The target is the PTS system glucose-specific EIIA component from Campylobacterota.

Target sequence: MFGFFKRKRRDVFSPVDGQLLTLESVDDEVFSQRMAGDGLAILPVGEVFTAPIDGVVTKIFSTNHAYSVKSDQDLEVMVHIGLETVALKGEGFERLAQEGDEVKAGDPIIKADLNYIKAHAKDIVTPILITDESKYEAIDKNTNVVITGDAIMEVI

Starting minibinder sequence: MTAEEAMNLSDEEFKEAVEKLQKETGNPVLSQLLKILERGDLSNRADMAFAFELPYDKWEESQ

Backbone model:
Amino acid sequence: MFGFFKRKRRDVFSPVDGQLLTLESVDDEVFSQRMAGDGLAILPVGEVFTAPIDGVVTKIFSTNHAYSVKSDQDLEVMVHIGLETVALKGEGFERLAQEGDEVKAGDPIIKADLNYIKAHAKDIVTPILITDESKYEAIDKNTNVVITGDAIMEVI
Amino acid sequence: MTAEEAMNLSDEEFKEAVEKLQKETGNPVLSQLLKILERGDLSNRADMAFAFELPYDKWEESQ
């Protein structure tokens, strides 16, 4: 018996170009203590934030600063753009997708003005959170620099 | 309630809203946020407000 499928990979992909960080490094206890979910953070350099997994856009928050995508395997990932960005009340954010859209990893969801966020909110650092309580491992990389669509976490 | 609406609450109202939602949903995120709020620490309140828009049906599936 050769060549049987040995494992199924369920990867989470970087939603934006940037530099990966640990959640522990985020200067907000809600994220650094994993109260909103476990995962990684990214210091973005790109302004188009994309779907981190294939699935359905289940939520775009009322202030456009965060969104969630849920796969057909019940994996759910939230991208929370910046820190304290709910207080911007939608300024600096543009919706590129709608709740209910079927998307693939890399499909645009939100465009965010990083200079505006730097000027009016706490930080641009962006938590990328698994919110369905799935276990995961960060994918080892020689560098923490990633582009949109690079695999960053493997869901176990 | 929306995250924007939650930002308009007083500190006391915000804590009460989190308590009520936790009681209604049993959601573990809200339980963790209450630990911070019980200490009287509201410094991260803006980043707690997203919790009011979390999908509750996932919690029901995990029970």
């Amino acid at each position: 018996m050769f060549g049987f499928f040995k494992r199924k990979r369920r990867d989470v992909f970087s939603p934006v170009d940037g530099q990966l960080l640990t959640l522990e490094s985020v200067d907000d206890e809600v994220f650094s203590q994993r109260m909103a979910g476990d995962g990684l953070a990214i210091l973005p350099v790109g302004e188009v934030f994309t779907a981190p997994i294939d699935g359905v856009v289940t939520k775009i928050f009322s202030t456009n600063h965060a969104y969630s995508v849920k796969s057909d395997q019940d994996l759910e990932v939230m991208v929370h753009i910046g820190l304290e960005t709910v207080a911007l009340k939608g300024e600096g954010f543009e919706r590129l997708a709608q709740e209910g859209d079927e998307v693939k990893a890399g499909d645009p969801i939100i465009k965010a003005d990083l200079n505006y966020i730097k000027a009016h909110a706490k930080d641009i650092v962006t938590p990328i959170l698994i919110t369905d309580e799935s276990k995961y491992e960060a994918i080892d990389k020689n560098t923490n620099v990633v582009i949109t669509g690079d695999a960053i976490m493997e869901v176990i | 309630m929306t995250a924007e609406e939650a930002m308009n609450l007083s500190d006391e109202e915000f804590k009460e809203a989190v308590e009520k939602l936790q009681k209604e949903t049993g959601n573990p995120v809200l339980s963790q946020l209450l630990k911070i709020l019980e200490r009287g620490d509201l410094s991260n309140r803006a980043d707690m407000a997203f919790a009011f828009e979390l999908p509750y049906d996932k919690w029901e599936e995990s029970q």

All structures and binding outcomes described here are computed rather than measured.

## Round 1: Positions 43 and 47

S43D/D47E is predicted to weaken binding. The pair adds a negative charge to a binder loop and lengthens an acidic side chain in helix 4. Neither the starting design nor this variant settles reliably on the target, so no contacts explain the loss. The starting sequence remains the working design.

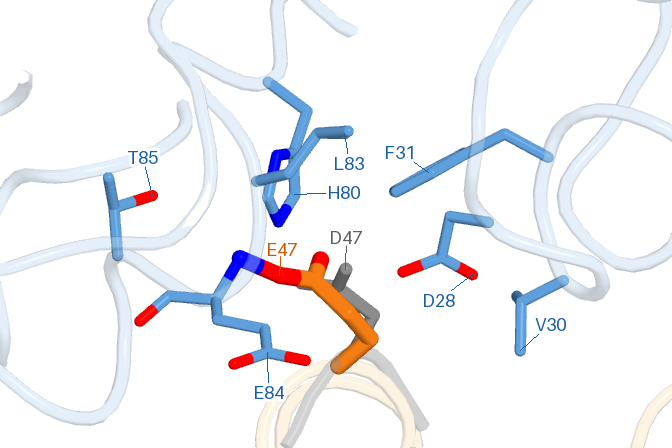
D47E near target Asp28, His80 and Glu84, with the old side chain in gray, the new one in orange and target residues in blue. Each close-up shows one of several predicted models, with close polar atoms joined by dashes; the discussion ignores those that don't recur across predictions.

## Round 2: Positions 39 and 48

The calculation disfavors R39N/M48A. Helix 3 gives up a positive charge, and helix 4 trades a long hydrophobic side chain for a methyl group. With the binder's placement still uncertain, the cause is unclear, and both edits are dropped.

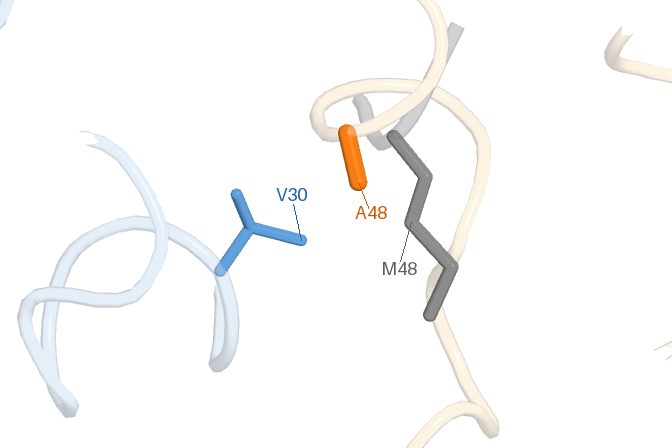
M48A and target Val30.

## Round 3: Position 8

N8D leaves predicted binding about the same. Swapping an amide for a similarly sized acid in helix 1 produces no dependable binding mode, and Asn8 stays.

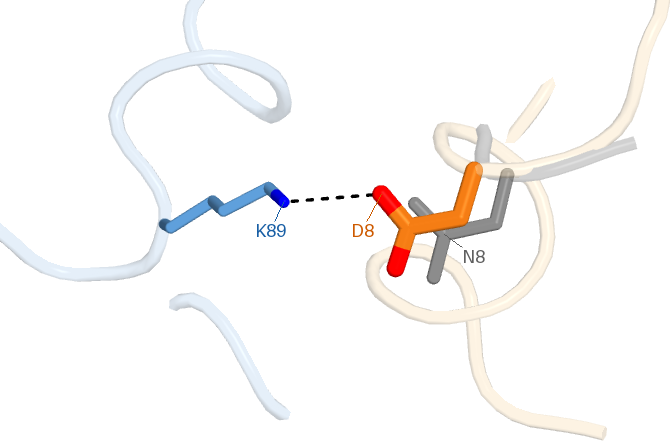
N8D and target Lys89.

## Round 4: Positions 33 and 46

L33I/A46G brings a predicted gain, and the binder now takes up a defined position on the target. Its Ile33, in helix 3, only grazes target Met35, while Gly46, in helix 4, makes a backbone hydrogen bond to target Glu84.

Removing alanine's methyl group may let the backbone approach that loop closely, although this round cannot separate the two edits. Both enter the working design.

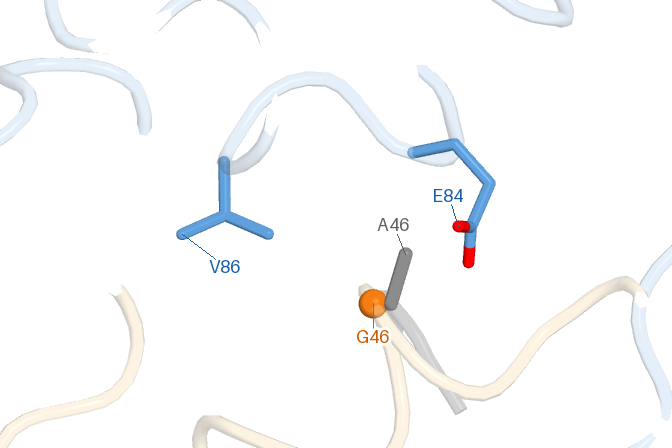
A46G beside target Glu84 and Val86.

## Round 5: Positions 4 and 36

E4L/I36T is computed to be unfavorable, and the binder's placement becomes uncertain again. In the working design, Glu4 of helix 1 rests against target Thr63 and Lys89, and Ile36 of helix 3 lies against target Glu29 and Met35.

Leucine puts a nonpolar group among polar neighbors, while threonine offers the methionine less hydrophobic surface. Either could account for the loss, and neither is kept.

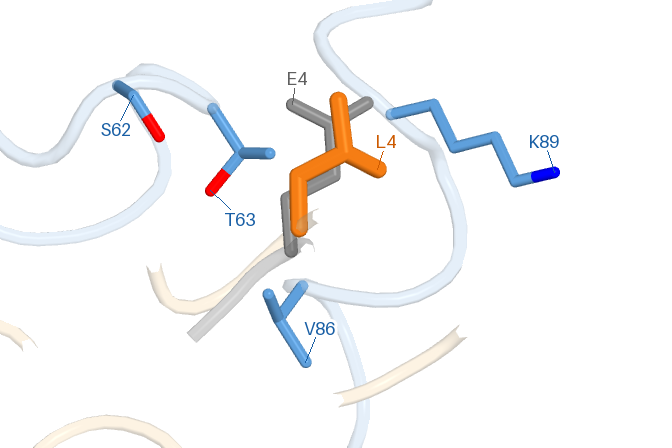
E4L with target Ser62, Thr63, Val86 and Lys89.

## Round 6: Positions 47 and 53

D47Y/E53M gives a large predicted loss, with no reliable binding mode left. Both positions are in helix 4. The binder's Asp47 sits close to the like charges of target Asp28 and Glu84, yet nestles against Val30, Phe31 and Leu83 and forms hydrogen bonds with Glu84 that involve the backbone. Binder Glu53 contacts target Phe61 and forms a salt bridge with Lys59.

Tyrosine may be too bulky for the snug site around Asp47, but the simultaneous methionine edit leaves that unproven. The working design is unchanged.

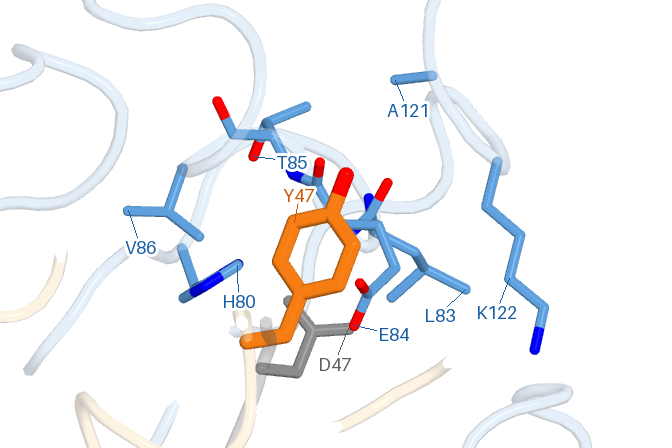
D47Y laid onto the earlier design's pose, near target His80, Leu83, Glu84 and Lys122.

## Round 7: Positions 43 and 46

S43K/G46S is strongly disfavored by the calculation. Beforehand, the binder's loop residue Ser43 just brushes target Glu84, and Gly46 hydrogen-bonds to it through the backbone. Afterward, the binder has no well-defined position.

Lysine might seem a good partner for that glutamate, but any benefit is outweighed. A side chain at position 46 may obstruct the close backbone approach, though the lysine could also be responsible. Both edits are discarded.

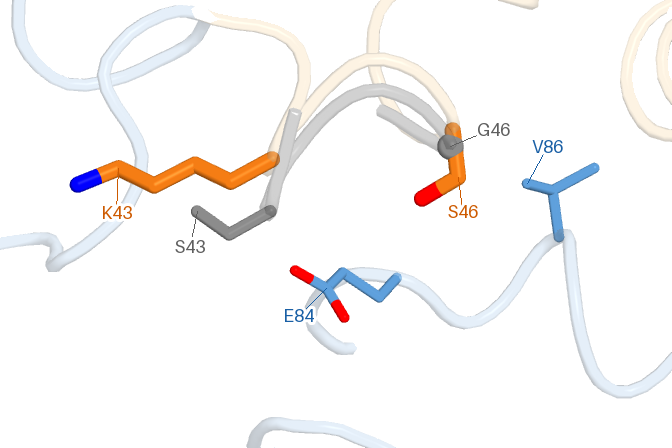
G46S and S43K near target Glu84 and Val86.

## Round 8: Position 27

With N27D, predicted binding is essentially unchanged. This binder loop position makes no lasting contact with the target as either asparagine or aspartate, which probably explains why the added charge matters so little. Asn27 is retained.

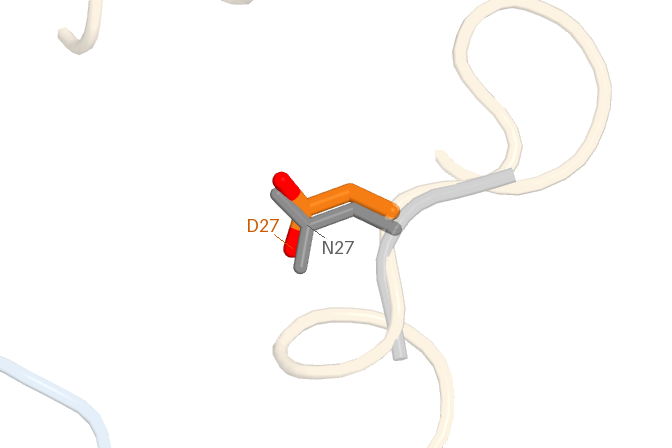
N27D, with no target residue close enough to be drawn.

## Round 9: Positions 3 and 45

A3V/R45E is predicted to weaken binding sharply, and the complex loses its defined arrangement. The original binder contacts are light: Ala3 in helix 1 skims target Val86, and Arg45 in helix 4 skims target Glu84.

Reversing the charge beside Glu84 could introduce repulsion, and the branched valine could crowd its neighbors. Their separate effects are unknown, and neither carries forward.

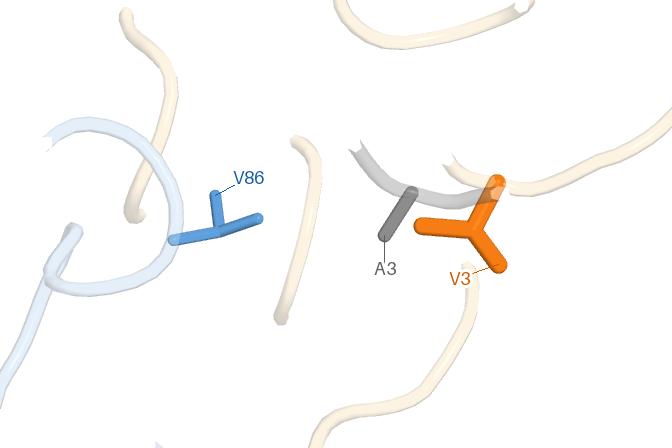
A3V laid onto the earlier design's pose, beside target Val86.

## Round 10: Position 33

I33F makes little difference in the calculation. Where the binder's isoleucine only grazes target Met35, phenylalanine packs against both Met35 and Val30. Nearby, binder Ala49 picks up target Val86, but binder Phe50 loses Val30.

The larger ring seems to redistribute hydrophobic packing without improving it overall. The working design keeps Ile33.

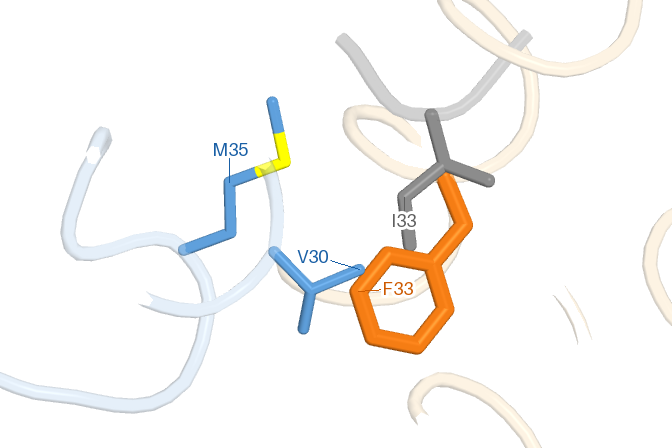
I33F with target Val30 and Met35.

## Round 11: Position 53

E53Q produces a large predicted gain. The binder's glutamine stays against target Phe61 but gives up glutamate's salt bridge with Lys59. The rest of helix 4 adjusts: Asp47 gains a hydrogen bond to target His80 and leaves Leu83, Leu54 meets target Ala36, and Phe50 loses touch with target Val30 and Ala36.

Why would losing a salt bridge help? A neutral amide is less costly to shield from water beside an aromatic ring, and it may let the helix seat better. Target Lys59 also still has a partner in binder Asp57. Gln53 joins the working design.

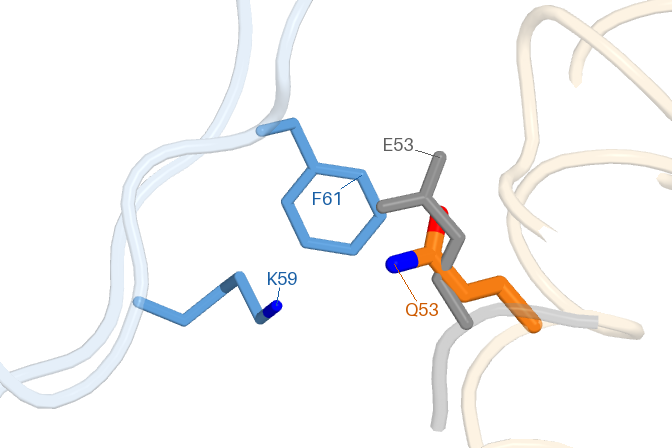
E53Q beside target Lys59 and Phe61.

## Round 12: Positions 33 and 53

I33L/Q53E is computed to be highly unfavorable. Binder Leu33 packs against target Val30 and Met35, more than isoleucine manages, and Glu53 restores the salt bridge with target Lys59. However, binder Asp47 loses its hydrogen bond to target His80, Phe50 leaves target Phe31, and Val29 leaves target Met35.

The result fits the preference for glutamine in round 11, though leucine may contribute. This variant differs from the start only by A46G and still adopts a defined position, suggesting that the glycine is enough to establish one. Ile33 and Gln53 stay.

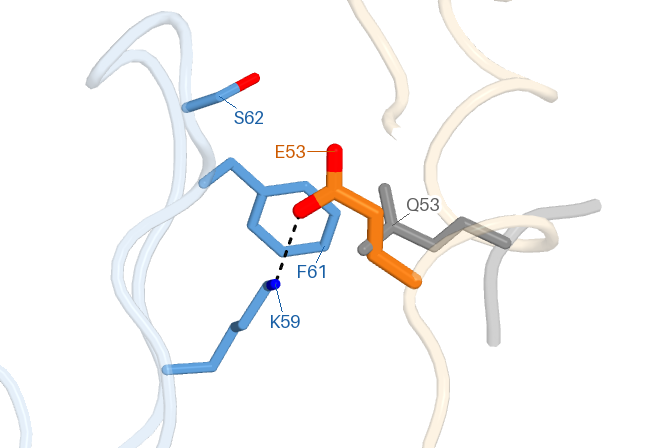
Q53E with target Lys59, Phe61 and Ser62.

## Round 13: Positions 32 and 36

The calculation returns a large loss for Q32S/I36Y. In binder helix 3, serine keeps glutamine's contact with target Met35. Tyrosine keeps isoleucine's contacts with target Glu29 and Met35 and adds a hydrogen bond to target Gln33. Binder Asn44 also gains a hydrogen bond to Glu29, but binder Arg39 loses its salt bridge to that residue.

The bulky ring may disturb that charge pair, or the short serine may cover Met35 less well. The new hydrogen bonds apparently do not compensate, and the pair is dropped.

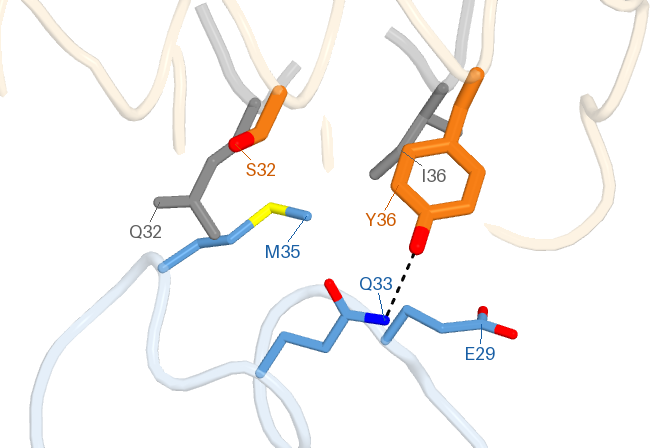
I36Y and Q32S near target Glu29, Gln33 and Met35.

## Round 14: Position 28

P28E is neither favored nor disfavored to any clear degree. Replacing proline in binder helix 3 changes both charge and backbone freedom, but neither residue engages the target consistently. Pro28 remains.

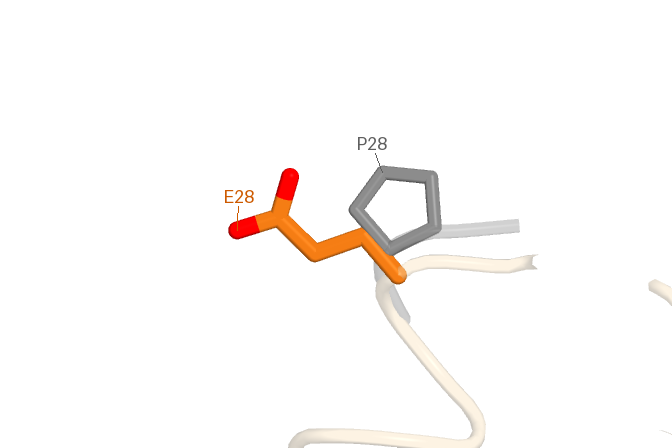
P28E, with no target residue near enough to be shown.

## Round 15: Position 27

N27D, now tried alongside Gln53, again has no appreciable effect on predicted binding. The binder loop residue still lacks a steady partner on the target, so the result echoes round 8 and the edit is left out.

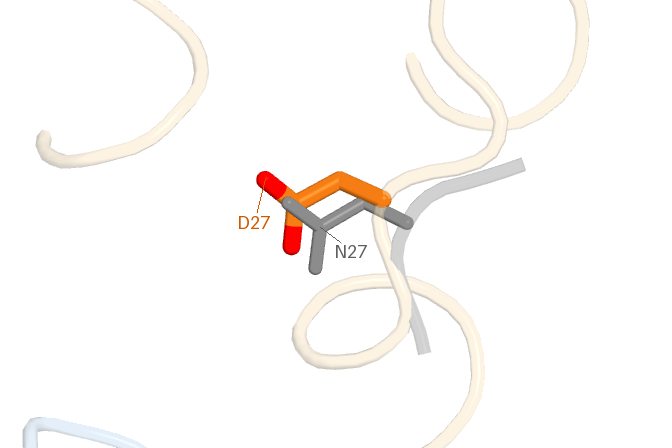
N27D, with no target residue within drawing range.

## Round 16: Position 33

I33N is predicted to weaken binding substantially. Asparagine grazes target Met35 much as isoleucine does, so the direct contact explains little. Elsewhere, binder Phe50 trades target Phe31 for Ala66, binder Ala3 leaves target Phe61, and binder Met48 meets target Val30.

Since phenylalanine is tolerated here and asparagine is not, position 33 probably needs hydrophobic character, perhaps to support the binder's own helix packing. Ile33 is kept.

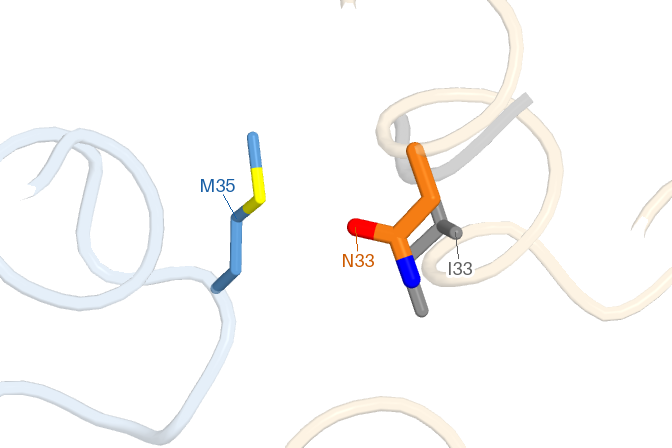
I33N and target Met35.

## What the predictions favor

The best design overall is the one from round 11. It carries L33I/A46G/E53Q, has a confidently modelled interface and shows a large predicted gain over the start.

Final sequence: MTAEEAMNLSDEEFKEAVEKLQKETGNPVLSQILKILERGDLSNRGDMAFAFQLPYDKWEESQ

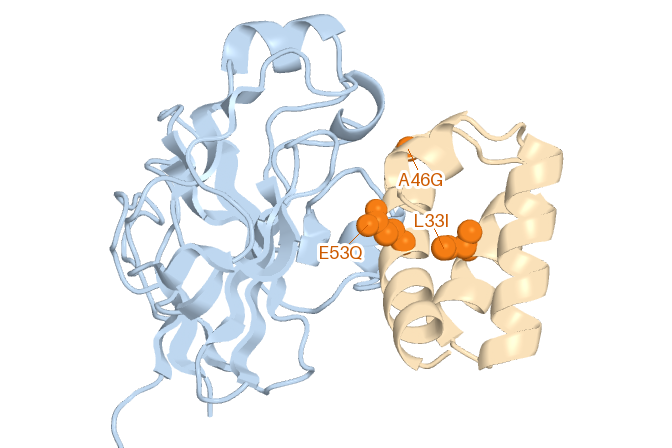
The final complex, with the target in pale blue, the binder in pale orange and side chains that differ from the start as orange spheres.

Helix 4 carries the center of the modelled interface. The predictions favor glycine at binder position 46, where the backbone meets target Glu84, and a compact aspartate at 47, hydrogen-bonded to target His80 and Glu84. Binder Phe50 supplies an aromatic ring against target Phe31, Phe61, Met78 and His80, and Leu54 covers target Ala36, though neither binder residue was varied. The clearest preference is for neutral glutamine over glutamate at 53, beside target Phe61, with binder Asp57 left to pair with Lys59.

Helix 3 covers target Met35 with Val29, Gln32 and Ile36, backed by a hydrophobic residue at 33, while its Arg39 pairs with target Glu29. At the edges, binder Ala3 touches target Phe61, Glu4 hydrogen-bonds to target Ser62, and Asn44 hydrogen-bonds to target Lys122. Binder positions 27 and 28 accept an acid with little predicted effect.

The calculations argue against asparagine at binder position 33 and a negative charge at 53. More tentatively, since these edits came in pairs, they discourage a side chain at 46, tyrosine at 36 or 47, and an acid at 45. On this target, an extra salt bridge or hydrogen bond appears to matter less than keeping helix 4 well seated.